Scientist: What surface does this 63-residue minibinder cover on its target, a bacterial DUF5615 domain-containing protein?

The target sequence is: MRYYLDEDLSPLAAQTARAHGVDATCSHECGRNGASDDAQLAFAAAEGRVMVTRNARDYCRFTEEFQRLGLPHAGLLLVPPSLPNDAPWRIGLALVQYDRAHPQGMAPYMVDYLRPPTAEK

The starting binder is: MYDFKRVFRILKKKFPKFSDKRIEVFIKIIAYYIIDRDGIDEDDIDEEELLKEVIKYLKKREE

Predicted structure:
Amino acid sequence: MRYYLDEDLSPLAAQTARAHGVDATCSHECGRNGASDDAQLAFAAAEGRVMVTRNARDYCRFTEEFQRLGLPHAGLLLVPPSLPNDAPWRIGLALVQYDRAHPQGMAPYMVDYLRPPTAEK
Amino acid sequence: MYDFKRVFRILKKKFPKFSDKRIEVFIKIIAYYIIDRDGIDEDDIDEEELLKEVIKYLKKREE
Repeated sequence: MRYYLDEDLSPLAAQTARAHGVDATCSHECGRNGASDDAQLAFAAAEGRVMVTRNARDYCRFTEEFQRLGLPHAGLLLVPPSLPNDAPWRIGLALVQYDRAHPQGMAPYMVDYLRPPTAEK
Repeated sequence: MYDFKRVFRILKKKFPKFSDKRIEVFIKIIAYYIIDRDGIDEDDIDEEELLKEVIKYLKKREE
């Protein structure tokens, strides 16, 4: 799978995932900070990237709206509080773990969440 | 990494109009909200509470 991290997540999380062979980028690296949540979701979908965010309330609402309207959506992946922003490499490792555990990918409009990584490397 | 299979089966019977994918999505959303609210691990979620909350969420979307 390919991933897109919103602006609230450190670029170091995307960099850590890429260091382990996972195609991840973020709003910061794409120059998209400040775009609205629905515009971010649309951008991720157009790139065939799973949207990765802490903002569950807004992105879950937009996921339901995109599905109702038939708009493209490549999946939504939520970052739980057990993966805090002050340890962004752990967010990246959790993303690697998720990618490896889901070789089938995410169906359109699916929602899931990251789990703490079992490996620190 | 378990998918709450018992909860899913009960919800399928109770809400036959929703697709399997929609039921799974709502389980994941509500599980996440409980994790975020209570600061707990996925494995510590009370499945009876999860079932009750997903039922409430799905009923709003049935109407």

Colleague: It covers the target's strand residues Leu78, Val79 and Val111 to Tyr113, the neighbouring loops, and a helix bearing Ala56, Cys60 and Glu64. The binder's second helix supplies most of the contacts. All structures and binding changes here are computational predictions, not experimental observations. Each mutant is made from, and compared with, the best design so far, called the template.

Scientist: What does the replacement K28N do?

Colleague: Binder Lys28, in the second helix, lies against target Val111 and forms a salt bridge with Asp112, close to the like charge of Arg115. Predicted binding is much weaker. Asn28 hydrogen-bonds to the Val111 backbone and still touches Asp112, but cannot pair charges with it. The salt bridge may matter in this particular template.

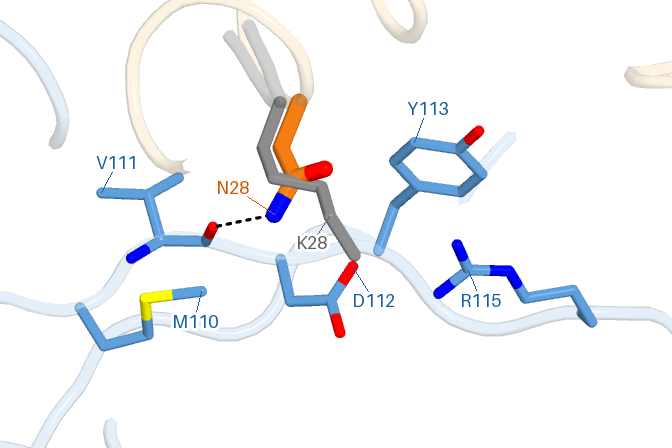
K28N is shown near target Val111, Asp112 and Arg115, with the old side chain gray, the new one orange and target residues blue. Dashes in these pictures mark polar contacts in a single prediction; the discussion ignores those that don't recur across predictions.

Scientist: And E42D?

Colleague: Glu42, in a binder loop, contacts and hydrogen-bonds to target Tyr113 and forms a salt bridge with Arg115. The mutant scores level with the template, which stays. Asp42 keeps those interactions, so the shorter acid apparently reaches far enough. Meanwhile, binder Lys28 gains contact with Tyr113 and binder Ala31 loses it.

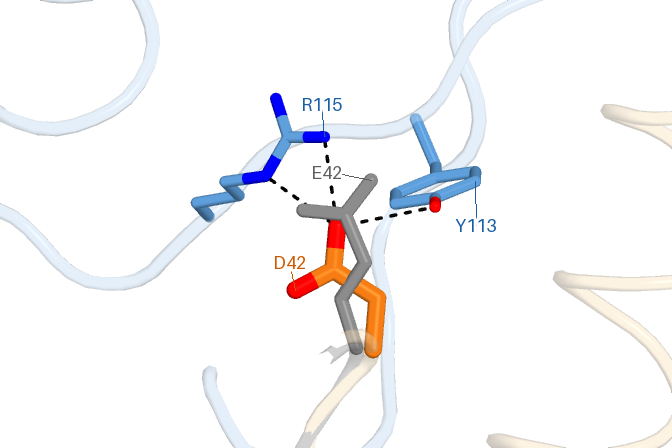
E42D is shown beside target Tyr113 and Arg115.

Scientist: What about K28Q?

Colleague: This puts a neutral amide in place of the lysine that meets target Val111 and Asp112. It is expected to reduce affinity sharply. The binder cannot be placed reliably, so the lost charge pair is only a possible explanation.

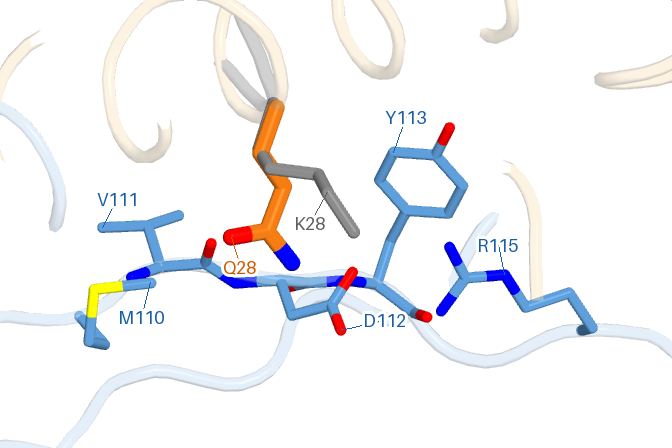
K28Q is overlaid on the template's pose near target Val111, Asp112 and Arg115.

Scientist: How does I35M fare?

Colleague: Ile35, in the binder's second helix, rests against target Tyr113. The replacement is predicted to strengthen binding, and this mutant becomes the template. Met35 meets the same ring, binder Lys28 trades its contact with target Val111 for Tyr113, and binder Tyr32 gains a hydrogen bond to the backbone of target Arg54. Flexible, unbranched methionine may let the helix settle more comfortably.

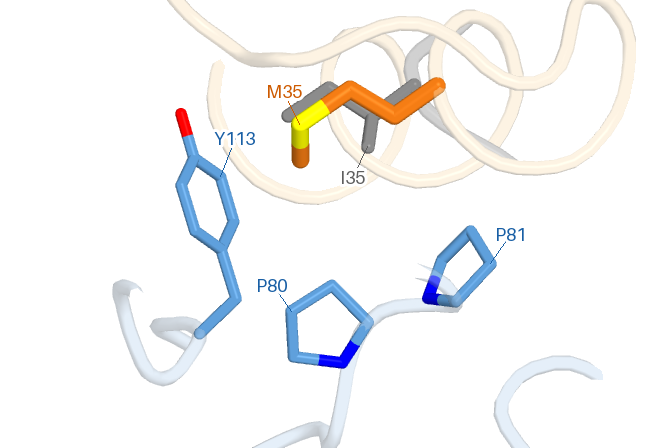
I35M is shown with target Pro80, Pro81 and Tyr113.

Scientist: What happens with V25S?

Colleague: Binder Val25, on the same helix, touches target Met110 and Val111. Predicted binding is about the same, and valine stays. Ser25 gives up Met110 but hydrogen-bonds to the Val111 backbone, while binder Asp36 gains contact with target Pro81. These gains may offset the lost nonpolar contact.

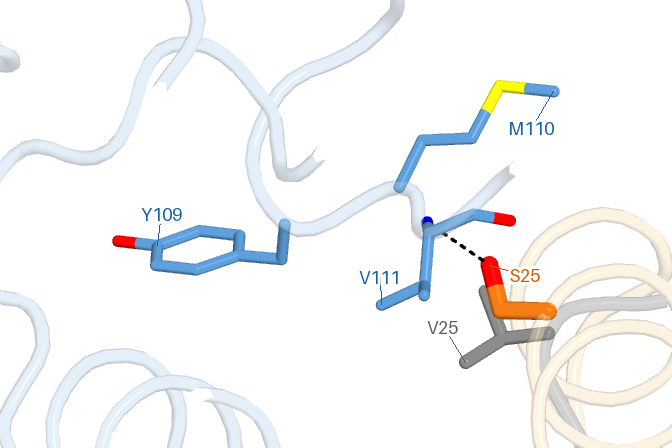
V25S is shown with target Tyr109, Met110 and Val111.

Scientist: And R22Q?

Colleague: Arg22, early in the binder's second helix, only grazes target Gln67. The mutant scores below the template. Gln22 makes no lasting contact with the target, and so marginal a change in contacts does not explain the drop.

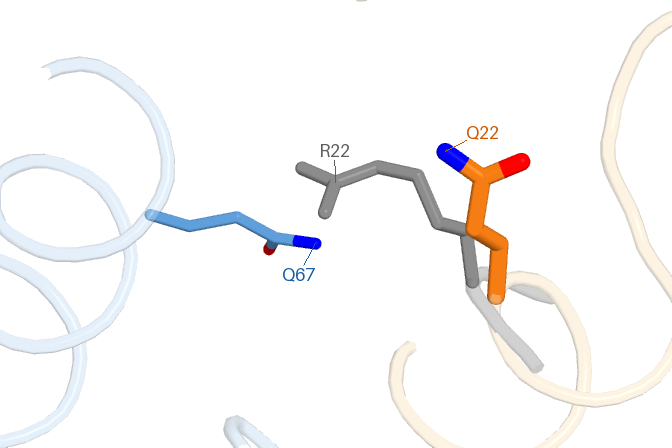
R22Q is shown near target Gln67.

Scientist: What does K28N do with Met35 in place?

Colleague: Binder Lys28 now lies against target Asp112 and Tyr113, still with its salt bridge and still near Arg115. Predicted affinity is essentially unchanged, so the template stays. Asn28 touches both residues and hydrogen-bonds to the backbone of target Val111. Its Tyr113 contact, absent in the earlier asparagine mutant, may help compensate for the salt bridge. A replacement's cost can depend on its neighbours.

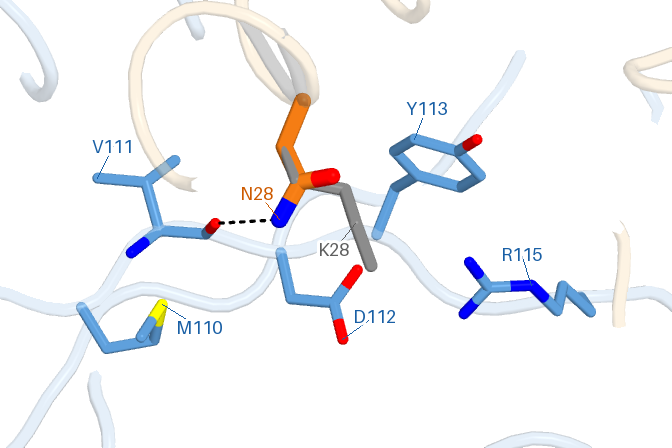
K28N is shown among target Val111, Asp112, Tyr113 and Arg115.

Scientist: What about I29F, Y32I, M35Y and E42D together?

Colleague: Binder Ile29 touches target Cys60 and Val111. Binder Tyr32 sits among target Ala56, Leu78, Val79, Pro80 and Tyr113, hydrogen-bonding to the Arg54 and Val79 backbones. Binder Met35 and Glu42 both meet Tyr113, and Glu42 pairs with Arg115. The combination is predicted to weaken binding greatly, and no dependable bound arrangement emerges. Removing the ring at 32 while enlarging its neighbours may spoil the fit, but no single replacement can be blamed.

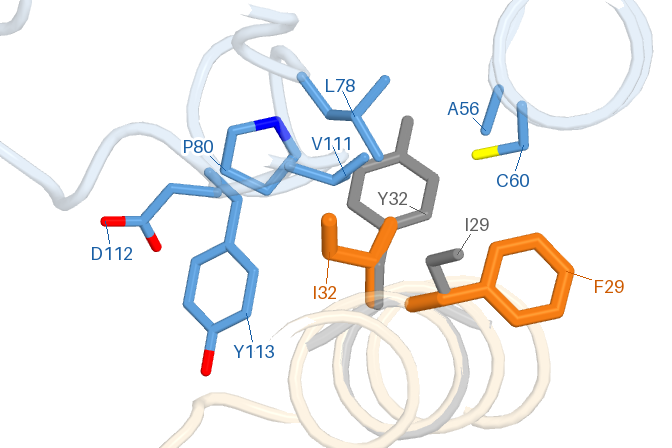
Y32I and I29F are overlaid on the template's pose near target Ala56, Cys60, Leu78 and Val111.

Scientist: And Y32F alone?

Colleague: This removes the hydroxyl from the tyrosine that hydrogen-bonds to target Arg54 and Val79. The mutant scores on a par with the template and is not kept. Phe32 loses those bonds but still nestles among target Ala56, Leu78, Val79, Pro80 and Tyr113, suggesting that the ring matters more than the hydroxyl.

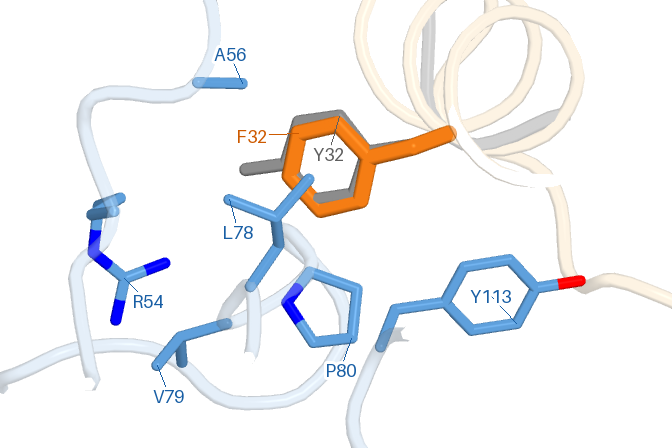
Y32F is shown with target Arg54, Ala56, Leu78, Val79, Pro80 and Tyr113.

Scientist: What comes of Y2E, K28V, I29V and D41T?

Colleague: Binder loop residues Tyr2 and Asp41 brush target Arg115 and Ser82, respectively. Binder Lys28 meets target Asp112 and Tyr113, and Ile29 meets target Cys60 and Val111. Predicted binding is far weaker, with the binder's placement uncertain. Valines at 28 and 29 shorten the reach toward the target and suit a helix poorly, which may contribute, though the four effects cannot be separated.

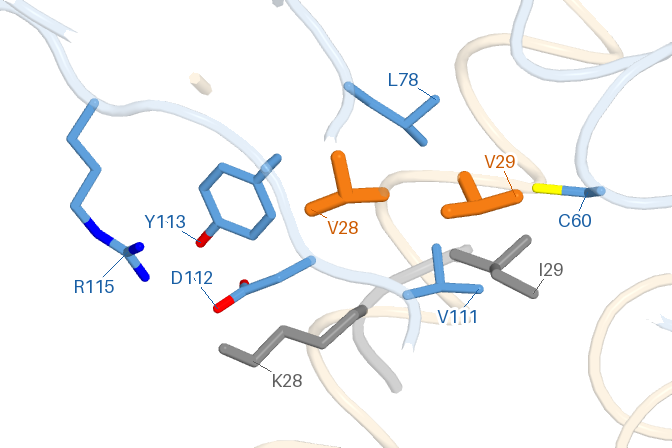
I29V and K28V are shown with target Cys60, Val111, Asp112 and Tyr113.

Scientist: How about M1A, F4I, R22D and Y32T?

Colleague: In the binder's opening loop, Met1 contacts target Arg115 and Phe4 skims target Tyr113. Binder Arg22 grazes target Gln67, while Tyr32 fills the patch around target Leu78. This set is expected to reduce affinity severely, and it yields no trustworthy complex. Threonine is plausibly too small to stand in for the ring, although the other replacements may also hurt.

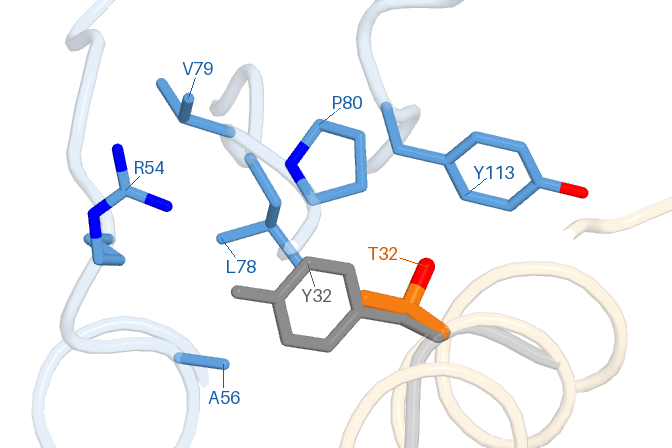
Y32T is overlaid on the template's pose near target Ala56, Leu78, Pro80 and Tyr113.

Scientist: What does F26R do?

Colleague: Phe26, in the binder's second helix, has only glancing contact with target Glu64. Predicted binding hardly moves, and the template stays. Arg26 forms a salt bridge with Glu64, but binder Arg61 already pairs with that acid in the template, so another partner may add little.

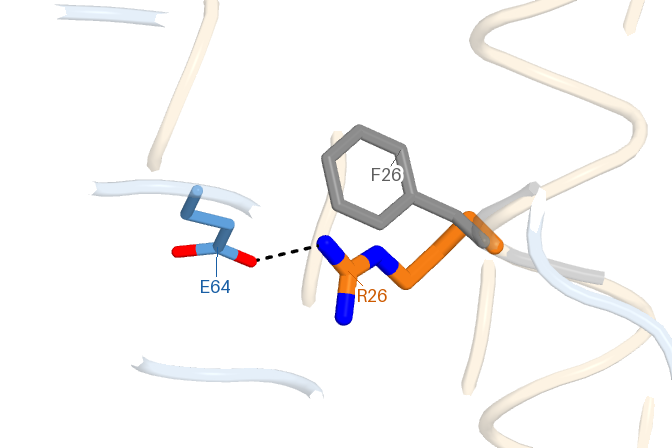
F26R is shown beside target Glu64.

Scientist: And M1N, Y32F, E42I and R61H?

Colleague: Binder Met1 and Glu42 engage target Arg115, and Glu42 and Tyr32 both meet target Tyr113. Arg61, in the binder's third helix, pairs with target Glu64. The mutant scores far below the template. Asn1 has no stable contact, and Ile42 touches Tyr113 without the hydrogen bond or the Arg115 salt bridge. Binder Phe32 and Ala31 lose Tyr113, while His61 hydrogen-bonds to Glu64. Binder Asp3 picks up a salt bridge with Arg115, but this perhaps cannot make up for the looser hold around Tyr113.

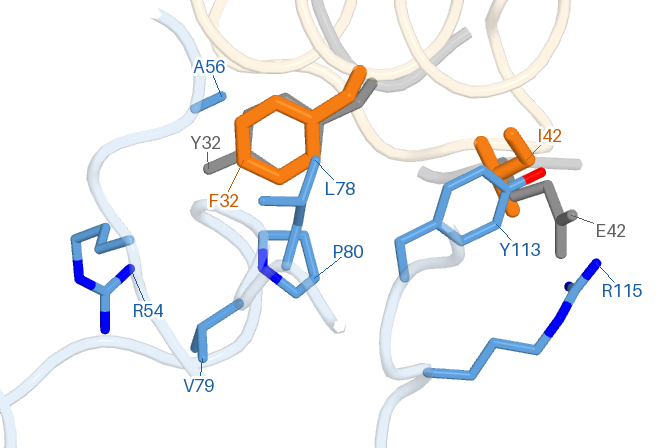
Y32F and E42I are shown with target Leu78, Pro80, Tyr113 and Arg115.

Scientist: What about R22K?

Colleague: Lysine replaces the binder arginine that brushes target Gln67. Expected affinity is similar, and arginine stays. Like glutamine, Lys22 has no persistent target contact, so the difference between them hints that positive charge helps here indirectly.

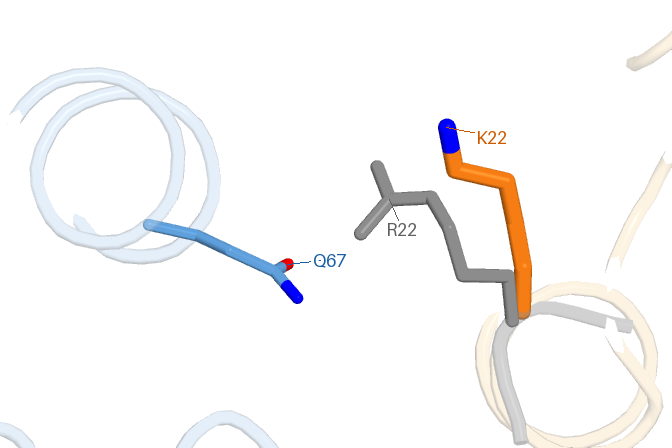
R22K is shown near target Gln67.

Scientist: And E24D?

Colleague: Glu24, in the binder's second helix, leans on target Met110. The mutant scores about even with the template and is not carried forward. The shorter Asp24 scarcely reaches Met110, suggesting that this contact contributes little.

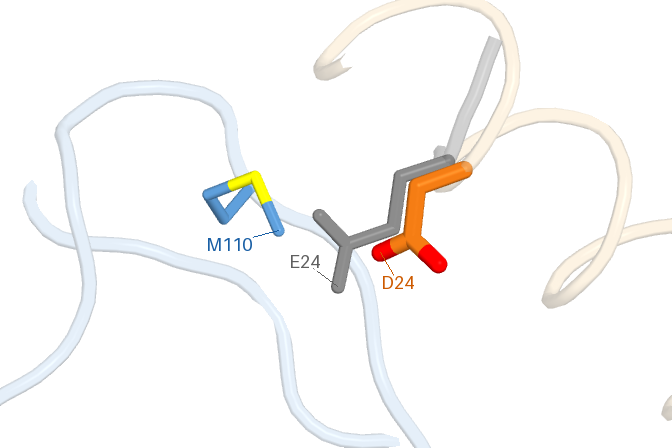
E24D is shown beside target Met110.

Scientist: What happens with K28N, Y32F, D36E and L58A?

Colleague: Binder Lys28 pairs with target Asp112, Tyr32 occupies the patch around target Leu78, and Asp36 lightly touches target Pro81. Leu58, in the binder's third helix, has no regular target contact. Together the replacements are expected to enhance affinity, and this mutant becomes the template. Asn28 hydrogen-bonds to the target's Val111 backbone and touches Asp112 and Tyr113, and Phe32 keeps the ring contacts. Glu36 just reaches target Arg54 and Pro81, while Ala58 stays off the interface. K28N and Y32F are each neutral alone in the Met35 template, so the gain may come from the other two or from the combination. The contacts do not settle which.

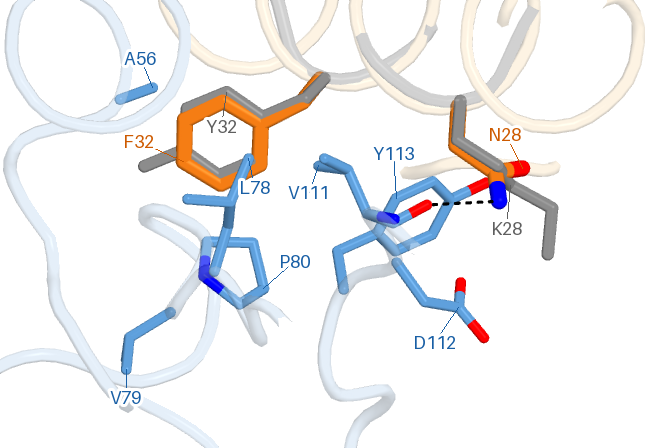
Y32F and K28N are shown with target Leu78, Val111, Asp112 and Tyr113.

Scientist: And F32M, M35L, D41N and R61W?

Colleague: Binder Phe32 fills the patch around target Leu78, and Met35 meets target Tyr113. Binder Asp41 skims target Ser82, and Arg61 pairs with target Glu64. Predicted binding is much weaker, with no reliable placement of the binder. Losing both the ring at 32 and a salt bridge is a plausible cause, though neither is isolated.

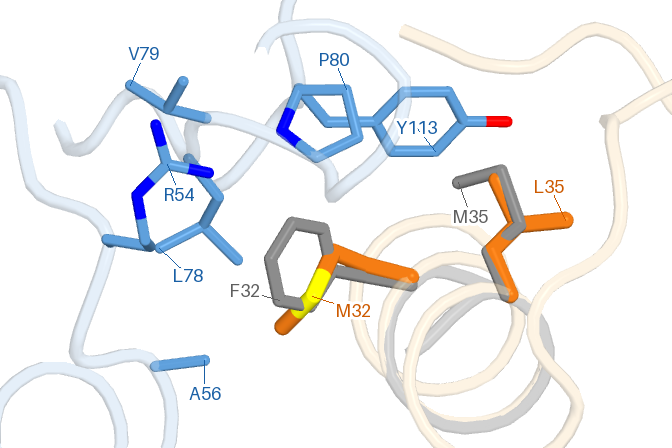
F32M and M35L are overlaid on the template's pose near target Leu78, Pro80 and Tyr113.

Scientist: Which design is best overall?

Colleague: The one carrying I35M plus K28N, Y32F, D36E and L58A. Its predicted binding is far stronger than the starting binder's, and its interface is modelled with confidence.

Its sequence is: MYDFKRVFRILKKKFPKFSDKRIEVFINIIAFYIMERDGIDEDDIDEEELLKEVIKYAKKREE

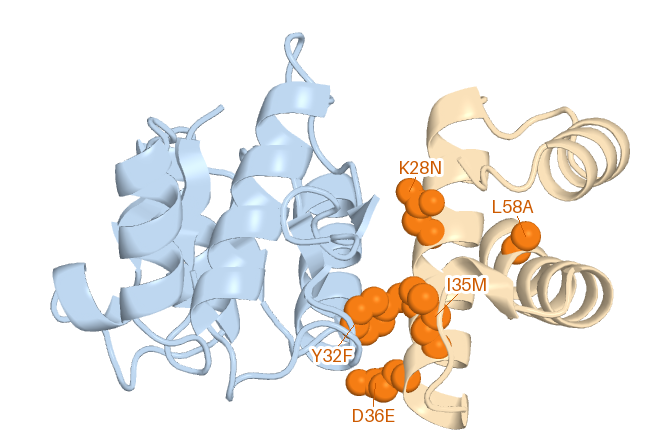
The final complex is shown with the target pale blue, the binder pale orange and side chains that differ from the start as orange spheres.

Scientist: So what does this target want from a binder?

Colleague: The predictions favor a helix that sets an aromatic ring, phenylalanine or tyrosine, at position 32 among target Ala56, Leu78, Val79, Pro80 and Tyr113. They favor methionine over isoleucine at 35, against Tyr113, and the best design keeps Ile29 against target Cys60 and Val111. Position 28 takes lysine for target Asp112 or, once Met35 is present, asparagine for the Val111 backbone.

Around that core, they support either acid at 42 for target Tyr113 and Arg115, a positive residue at 22 and, less certainly, arginine at 61 for target Glu64. Binder positions 24, 25 and 26 each tolerate the replacement tried. The predictions argue against glutamine at 22 and against either amide at 28 alongside Ile35. They also discourage a nonaromatic residue at 32 or a nonpolar one at 42, although that evidence comes only from mutants with several replacements.